Student: How does a small helical binder grip a surface where exposed aromatic rings lie among both acidic and basic side chains? It has to cover the rings and still suit the charges around them. My target is a thermonuclease family protein from a Cyclobacteriaceae bacterium.

Target: MKTLLTLLTLSVTVFVAEANTVRGKVVSVVDGNTLEVVSTDKETYRIVLMGIDCPEFGQPYADEARRFLEQIVLQKSVNVKLMGKDRWGNYLGEITTRDINAELVKRGLAWCTEKDASEELKNLEQRARNQRAGLWQEEEPTPPWVYRRQQTMLAPKGL

Starting binder, a 68-residue minibinder: DLVDELDRLFSRSDEPQARYGRRLIRIYRRQGGRRGNRKAFFRALDRALARASPRLRRAYRRLRRRAR

Predicted structure:
Amino acid sequence: MKTLLTLLTLSVTVFVAEANTVRGKVVSVVDGNTLEVVSTDKETYRIVLMGIDCPEFGQPYADEARRFLEQIVLQKSVNVKLMGKDRWGNYLGEITTRDINAELVKRGLAWCTEKDASEELKNLEQRARNQRAGLWQEEEPTPPWVYRRQQTMLAPKGL
Amino acid sequence: DLVDELDRLFSRSDEPQARYGRRLIRIYRRQGGRRGNRKAFFRALDRALARASPRLRRAYRRLRRRAR
């Protein structure tokens, strides 16, 4: 039984735990809930913020959400907890350095997603709705997942 | 240019994803093609084409790789 073998096992365990977190600089903002981080290892990660969905390109407040995210994170160092990947190879993640989701939701710049949003975040959304913040000033704001689905429905023009 | 090539690609298809792609192009052009919106535009196209036919997806991906 060798102490050296035990130290190797411990080192591997620590390394795996840190592999689920990315530290890096935000080098671009793609849209209101998608950003690109260059890690300290010089790897580029495209991160989709879990728990929210911002207005789709062409919807009201899409540019406002993107620009707000730029204002608060662009060129800043962040820690990102990686939580999965989507079908395009983007990482699903959470910024742990700053509560970005809360800041977007409070301002009416994002919807909560039913599956992944916390109860606290859903409460912030309800307050933003009551205050008519941002997108909640629109008469009947369409959630971005509904909007995207509507754009590709196969229904005949004669409806 | 790349957006023009995408518009031509989508014009050859009757798929709803191609029609939506053309709508996204019209919105992008109306905004004056601002560089700050370019990445958001291409992300929206990626989502729009996700469930397109295999042929349309392949043709889209070839053109898409040229965007940054």

Tutor: All structures and effects on binding here are computed, and none is measured. In the starting model, binder helices 2 and 3 gather around the target's Phe57, and helix 3 runs past the target's Val30 and Asp31 toward its Trp88. Each variant is compared with the reference, the best design so far.

Student: What does p.Arg47Leu, in helix 3, do?

Tutor: It comes out far behind in the prediction. The binder's Arg47 forms salt bridges with the target's Asp31 and Glu56 and rests against its Trp88, whereas leucine only grazes Glu56. Losing a positive partner for those acids probably outweighs any relief from repulsion by the target's nearby Arg148.

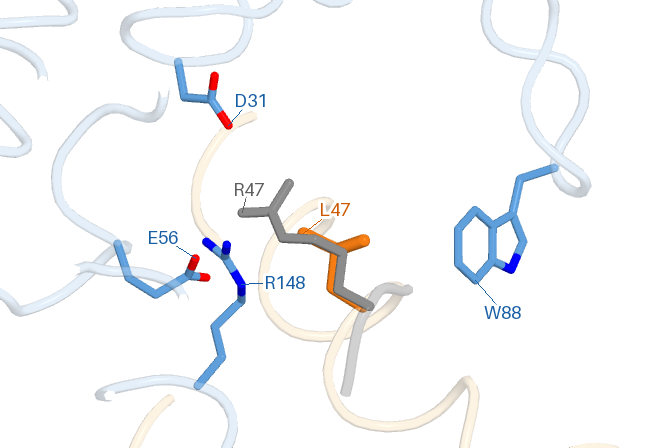
The edit p.Arg47Leu is shown with target Asp31, Glu56, Trp88 and Arg148, with the old side chain gray, the new one orange and target residues blue. Only one of the repeated predictions is pictured each time, with dashes for its possible hydrogen bonds; the text counts only contacts that most of the models share.

Student: And p.Tyr20Ala + p.Asn37Lys + p.Leu49Met?

Tutor: This variant falls far behind, with no reliable predicted placement. In the reference, binder Tyr20 lies against target Gln151 and Thr152, while binder Asn37 touches target Phe57 and hydrogen-bonds to Arg66. Alanine removes a ring and lysine could repel that arginine, but the effects cannot be separated. Binder Leu49 has no lasting contact to lose.

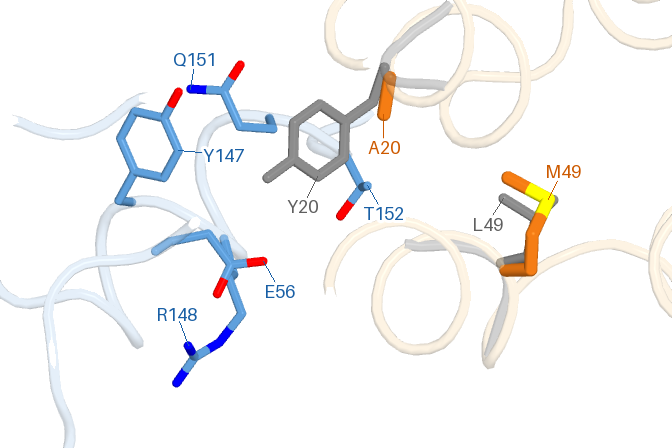
The edits p.Tyr20Ala and p.Leu49Met are overlaid on the reference pose near target Arg148, Gln151 and Thr152.

Student: What about p.Arg23Asn + p.Phe41Trp + p.Asp46Glu?

Tutor: That comes out ahead in the prediction and becomes the reference, with all three edits carried forward. Binder Asn23 keeps the hydrogen bond to target Gln151, and binder Trp41 still lies on target Phe57. In helix 3, Asp46 only brushes the target's Trp88, whereas Glu46 packs against it, makes a backbone hydrogen bond with it, and engages target Arg46 through a salt bridge and Asn90 through a hydrogen bond. Nearby, binder Leu49 replaces Arg47 and Ala50 against that tryptophan. The longer acid is a plausible contributor, though this variant alone cannot assign credit.

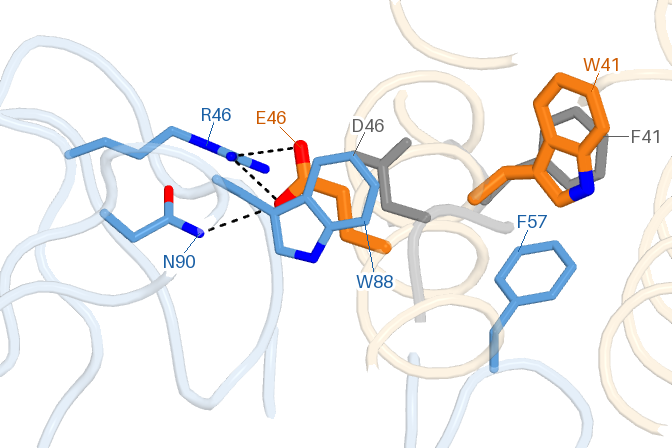
The edits p.Asp46Glu and p.Phe41Trp appear with target Arg46, Phe57, Trp88 and Asn90.

Student: How does p.Arg43His + p.Glu46Ile + p.Arg57Leu fare?

Tutor: The prediction puts it far behind and finds no dependable pose. Isoleucine cannot reproduce binder Glu46's salt bridge to target Arg46. The variant also replaces binder Arg43, which lies on target Val30, and binder Arg57 in helix 4, which lies on target Arg87 and Trp88. Any of these losses could matter.

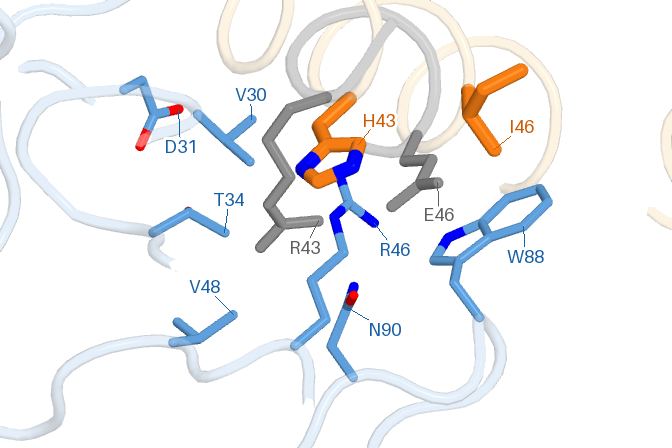
The edits p.Arg43His and p.Glu46Ile are overlaid on the reference pose beside target Val30, Arg46, Trp88 and Asn90.

Student: Take p.Tyr20His + p.Ala40Val + p.Arg43Tyr.

Tutor: It lands far behind, and its predicted position is uncertain. Histidine offers less surface than binder Tyr20, which now lies along target Arg148, Gln151 and Thr152. Binder Ala40 and Arg43 both sit by target Val30, where a branched valine or a rigid ring might fit poorly.

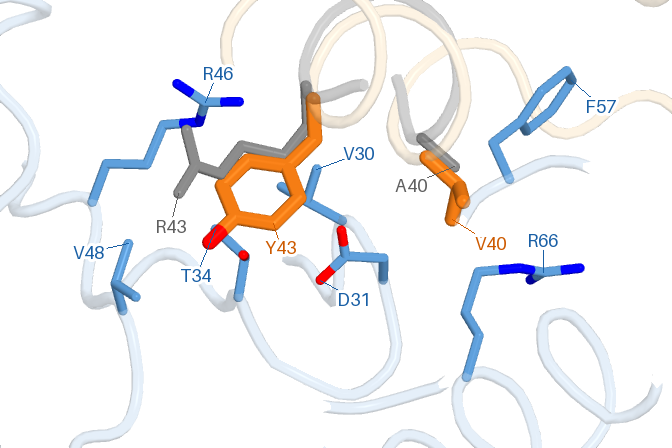
The edits p.Arg43Tyr and p.Ala40Val are overlaid on the reference pose near target Val30, Asp31, Thr34 and Phe57.

Student: What happens with p.Leu24Tyr + p.Arg34Lys + p.Arg57Tyr?

Tutor: It trails far behind in the prediction, without a trustworthy pose. In the reference, binder Leu24 of helix 2 presses on target Phe57, binder Arg34 only skims target Asp63, and binder Arg57 meets target Arg87 and Trp88. Both aromatic patches could be disturbed.

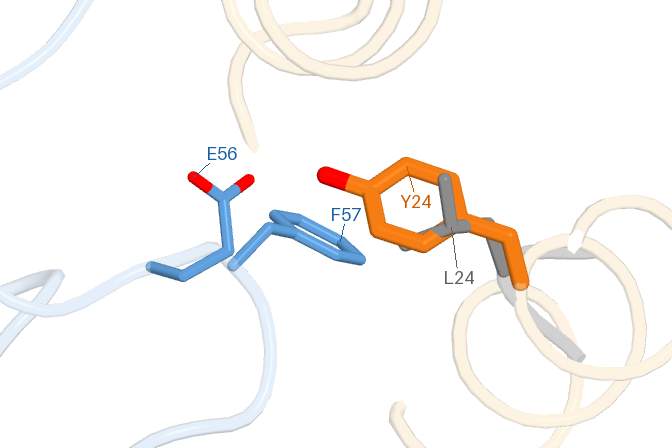
The edit p.Leu24Tyr is overlaid on the reference pose next to target Glu56 and Phe57.

Student: And p.Leu24Tyr alone?

Tutor: Far behind as well, again with no reliable predicted pose, so this edit is enough for a large setback. Leucine gives the target's Phe57 a compact, nonpolar neighbor. Tyrosine's longer ring and polar hydroxyl presumably do not fit the same space.

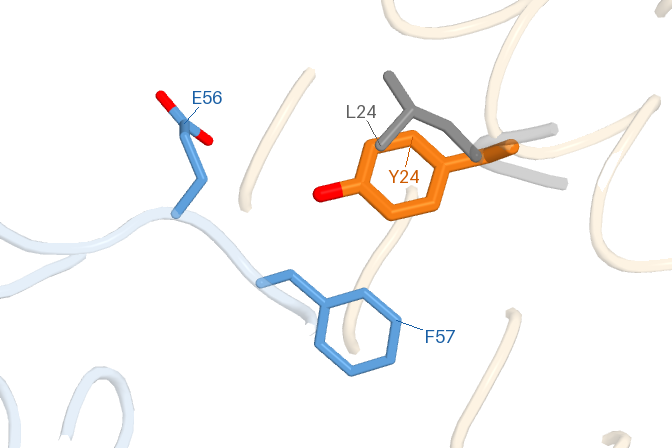
The edit p.Leu24Tyr is shown with target Glu56 and Phe57.

Student: What comes of p.Pro16Ile + p.Glu46Lys + p.Arg57Lys?

Tutor: The prediction leaves it far behind and cannot place it with confidence. Lysine at binder position 46 would set a positive charge against the target's Arg46, where glutamate attracts it. That is a likely cause, although binder Pro16, against target Thr152, and binder Arg57 change too.

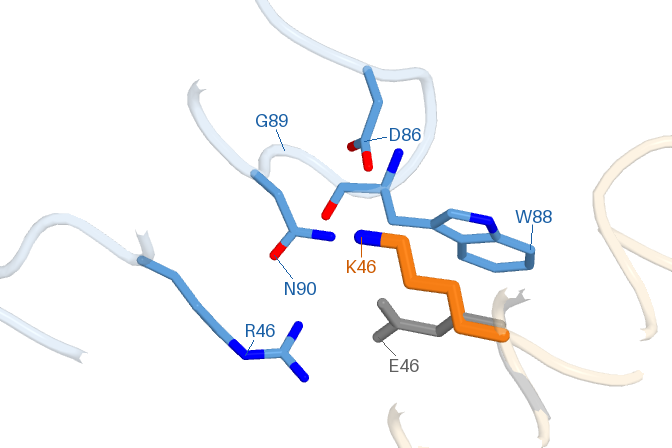
The edit p.Glu46Lys is overlaid on the reference pose among target Arg46, Asp86, Trp88 and Asn90.

Student: Suppose we make only p.Glu46Asp, restoring the original residue.

Tutor: It comes out far behind in the prediction. Aspartate merely brushes the target's Trp88, and the links to target Arg46 and Asn90 disappear, as does binder Leu49's packing on Trp88. The charge is identical, so glutamate's extra methylene seems to provide the necessary reach. This isolates binder Glu46 as important to the reference.

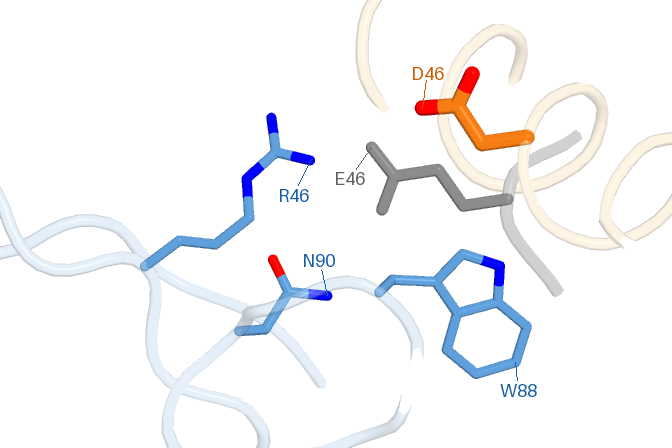
The edit p.Glu46Asp appears with target Arg46, Trp88 and Asn90.

Student: How about p.Arg43Lys?

Tutor: That drops far behind, with no convincing predicted pose. Binder Arg43 rests on target Val30 and sits near the like-charged target Arg46, which hardly explains such a large effect. Its flat guanidinium group may matter, since in the starting model it bonds to target Asp31 and Thr34. Positive charge alone appears insufficient.

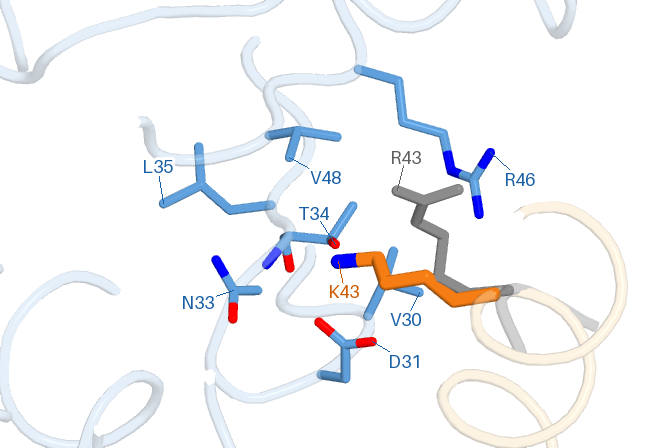
The edit p.Arg43Lys is overlaid on the reference pose near target Val30, Asp31, Thr34 and Arg46.

Student: What does p.Gly36Asp do, in the loop between helices 2 and 3?

Tutor: It comes out ahead in the prediction, and Asp36 is carried forward in the new reference. Glycine only just reaches the target's Arg66. Aspartate forms salt bridges with target Arg66 and Arg67, plus a backbone hydrogen bond with Arg66. The gain probably comes from giving these neighboring positive charges an acidic partner.

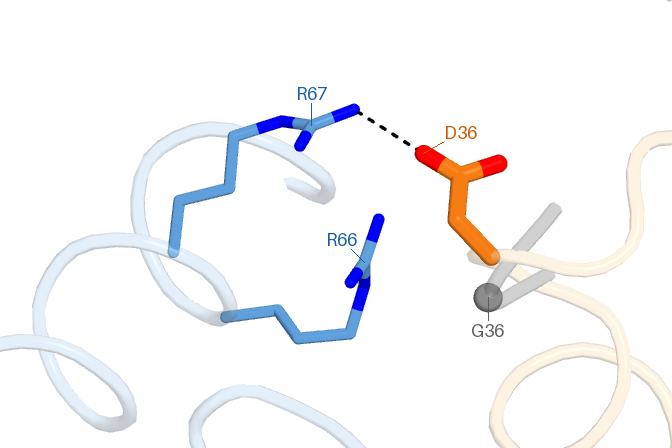
The edit p.Gly36Asp is shown with target Arg66 and Arg67.

Student: And p.Leu24Tyr + p.Tyr28Phe + p.Trp41Phe?

Tutor: The prediction places it far behind. All three binder positions touch target Phe57 in the reference, but the binder shifts and none keeps a stable target contact. Tyr24 is already costly alone in the previous reference, so this says little about either phenylalanine.

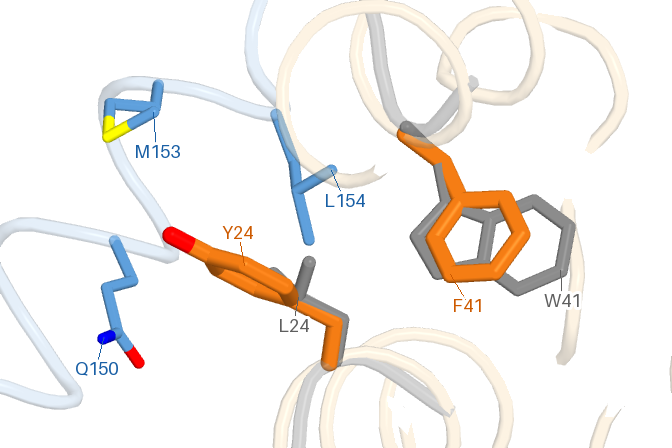
The edits p.Leu24Tyr and p.Trp41Phe are shown with the reference binder overlaid on the variant's pose, near target Gln150, Met153 and Leu154.

Student: What about p.Asp36Asn + p.Arg43Leu + p.Ala50Ser?

Tutor: It ends up far behind in the prediction. Neutral Asn36 loses the binder's salt bridges to target Arg66 and Arg67. Binder Leu43 packs against target Val30 and Thr34, but binder Lys39 and Ala40 lose their hold on Val30. Binder Ser50 keeps the backbone hydrogen bond with target Arg87, so the first two edits are likelier causes.

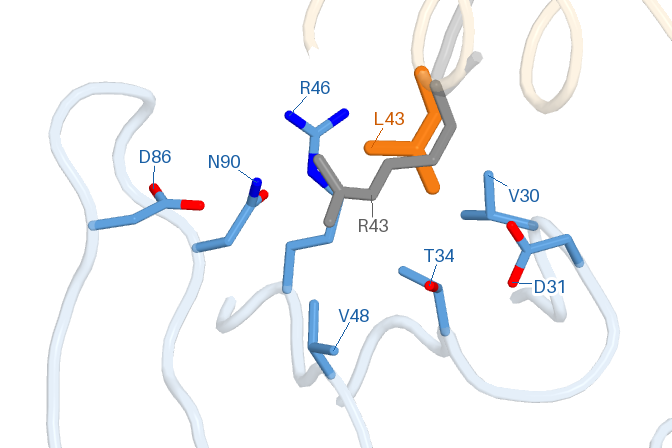
The edit p.Arg43Leu appears with target Val30, Asp31, Thr34 and Arg46.

Student: How does p.Arg61Glu, in helix 4, turn out?

Tutor: Far behind in the prediction. Binder Arg61 hydrogen-bonds to the backbone of target Arg87 and lies against Trp88. Glutamate keeps neither contact, the pose moves, and binder Ala50 loses its bond to Arg87. An acid might seem suited to a target arginine, but the partner here is its backbone, which probably calls for a hydrogen-bond donor.

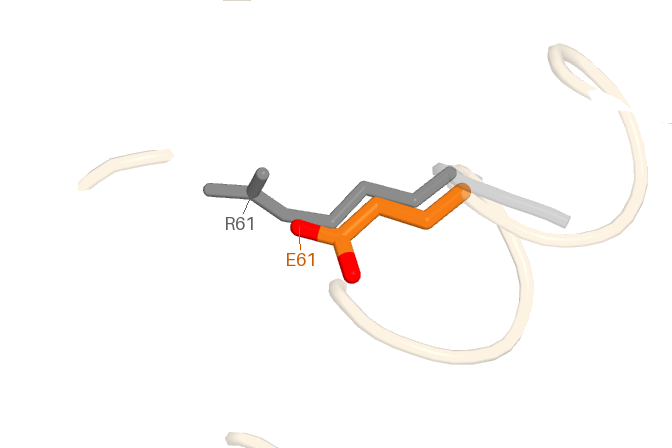
The edit p.Arg61Glu is shown with the reference binder overlaid on the variant's pose, with no target residue near enough to draw.

Student: Consider p.Tyr28Lys + p.Gln31Val + p.Arg47Thr.

Tutor: It comes out far behind, lacking a credible predicted pose. Threonine cannot replace binder Arg47's salt bridges to target Asp31 and Glu56, which echoes the leucine result. Binder Tyr28's ring also disappears from beside target Phe57, which binder Gln31 scarcely touches, so the cause may be shared.

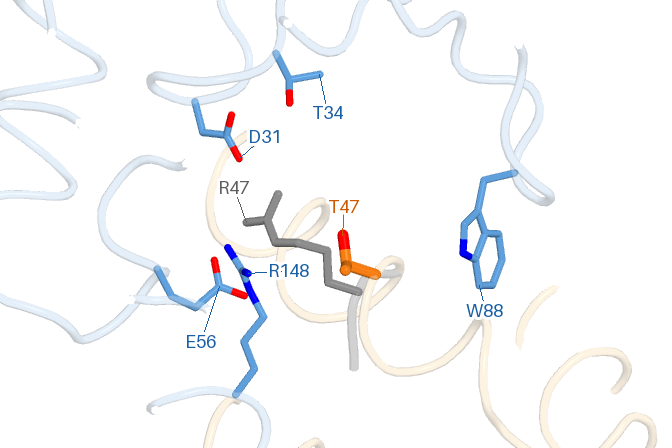
The edit p.Arg47Thr is overlaid on the reference pose among target Asp31, Glu56, Trp88 and Arg148.

Student: What happens with p.Asp14Trp + p.Tyr20Gln + p.Glu46Trp?

Tutor: The prediction sets it far behind, with the placement unresolved. Binder Asp14 makes no regular target contact, but binder Tyr20 now adds a hydrogen bond with target Glu56 to its packing, a dual role glutamine would struggle to fill. Tryptophan also removes the binder's acid opposite target Arg46.

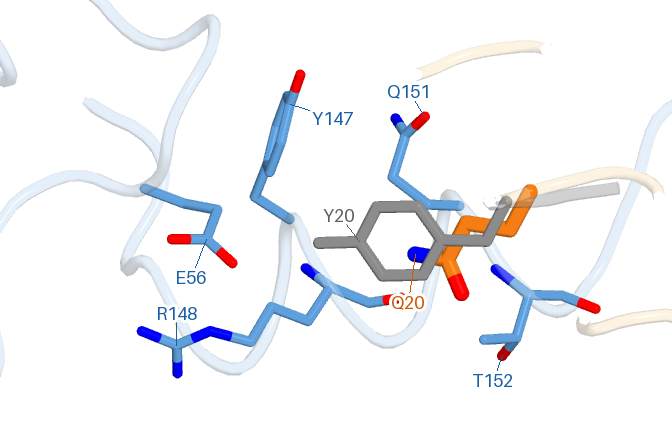
The edit p.Tyr20Gln is overlaid on the reference pose beside target Glu56, Arg148, Gln151 and Thr152.

Student: And p.Tyr20Lys + p.Asp36Glu + p.Arg47Tyr?

Tutor: This one is far behind too, and no predicted pose is dependable. Binder Lys20 would bring positive charge toward target Arg148, and binder Tyr47 cannot form salt bridges with target Asp31 and Glu56. Binder Glu36 retains its negative charge, but cannot be judged in this company.

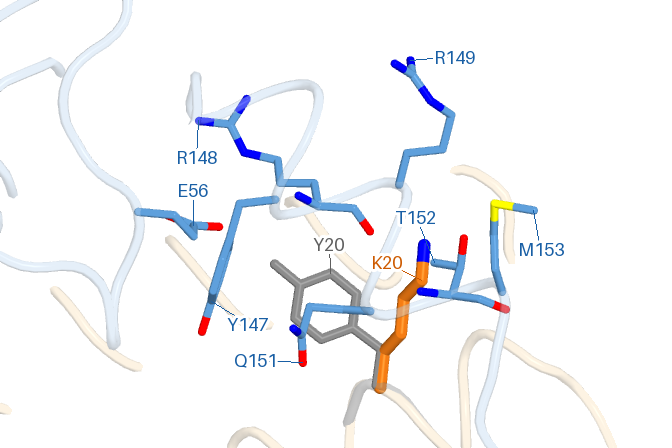
The edit p.Tyr20Lys is overlaid on the reference pose near target Glu56, Arg148, Gln151 and Thr152.

Student: What of p.Arg51Asp, in the loop after helix 3?

Tutor: It falls far behind, without a secure predicted pose. Binder Arg51 has no consistent target contact in the reference, so the contacts do not explain this result.

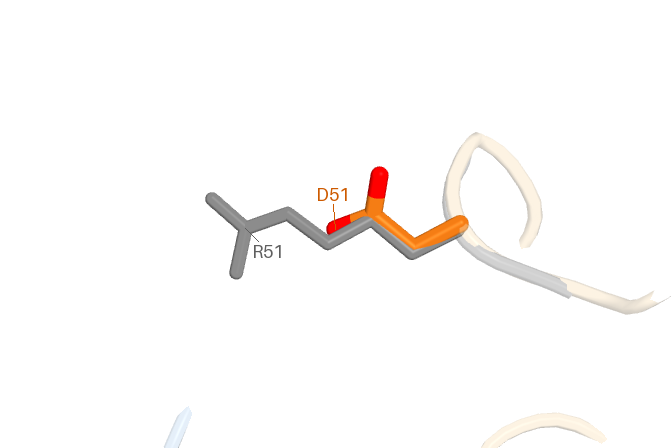
The edit p.Arg51Asp is overlaid on the reference pose, with no target residue near enough to draw.

Student: How does p.Asp36Trp + p.Trp41Phe + p.Arg43Pro do?

Tutor: The prediction has it far behind, with no reliable placement. Tryptophan removes the binder's acid facing target Arg66 and Arg67, phenylalanine shrinks the ring against target Phe57, and proline could distort helix 3 beside target Val30. Their separate contributions are unknown.

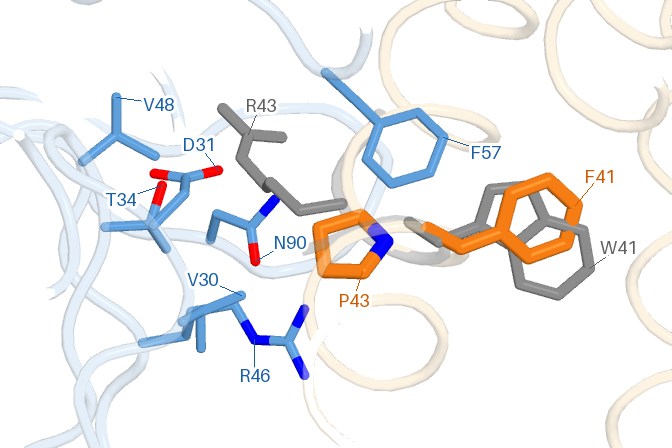
The edits p.Arg43Pro and p.Trp41Phe appear with target Val30, Asp31, Thr34 and Phe57.

Student: Which design is best overall?

Tutor: The one carrying p.Arg23Asn + p.Gly36Asp + p.Phe41Trp + p.Asp46Glu. It comes out ahead of the start in the prediction, and its interface is modelled with confidence.

Final binder: DLVDELDRLFSRSDEPQARYGRNLIRIYRRQGGRRDNRKAWFRALERALARASPRLRRAYRRLRRRAR

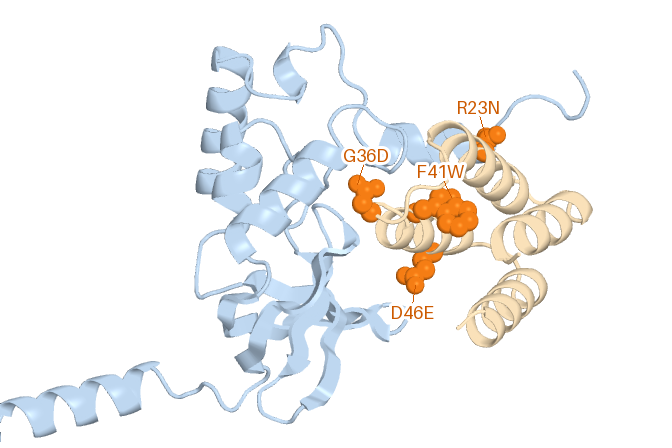
The whole final complex shows the target in pale blue, the binder in pale orange and the side chains that differ from the start as orange spheres.

Student: So what does this target want from a binder?

Tutor: The predictions favor nonpolar packing around the target's Phe57, supplied by binder Leu24, Ile27, Tyr28, Trp41 and Ala44, with charges matched locally around it. That means binder Arg47 for target Asp31 and Glu56, binder Asp36 for target Arg66 and Arg67, and binder Glu46, long enough to reach target Arg46 and Asn90. Binder Arg61 suits the target's Arg87 backbone and Trp88.

They also favor keeping binder Arg43 and Arg51, for less clear reasons. Binder Tyr20 looks useful against target Arg148, Gln151 and Thr152, though it is never changed alone. They argue against tyrosine at binder position 24, leucine at 47 and acids at 51 or 61, and against assuming that equal charge makes residues interchangeable, since aspartate at 46 and lysine at 43 each come out far behind.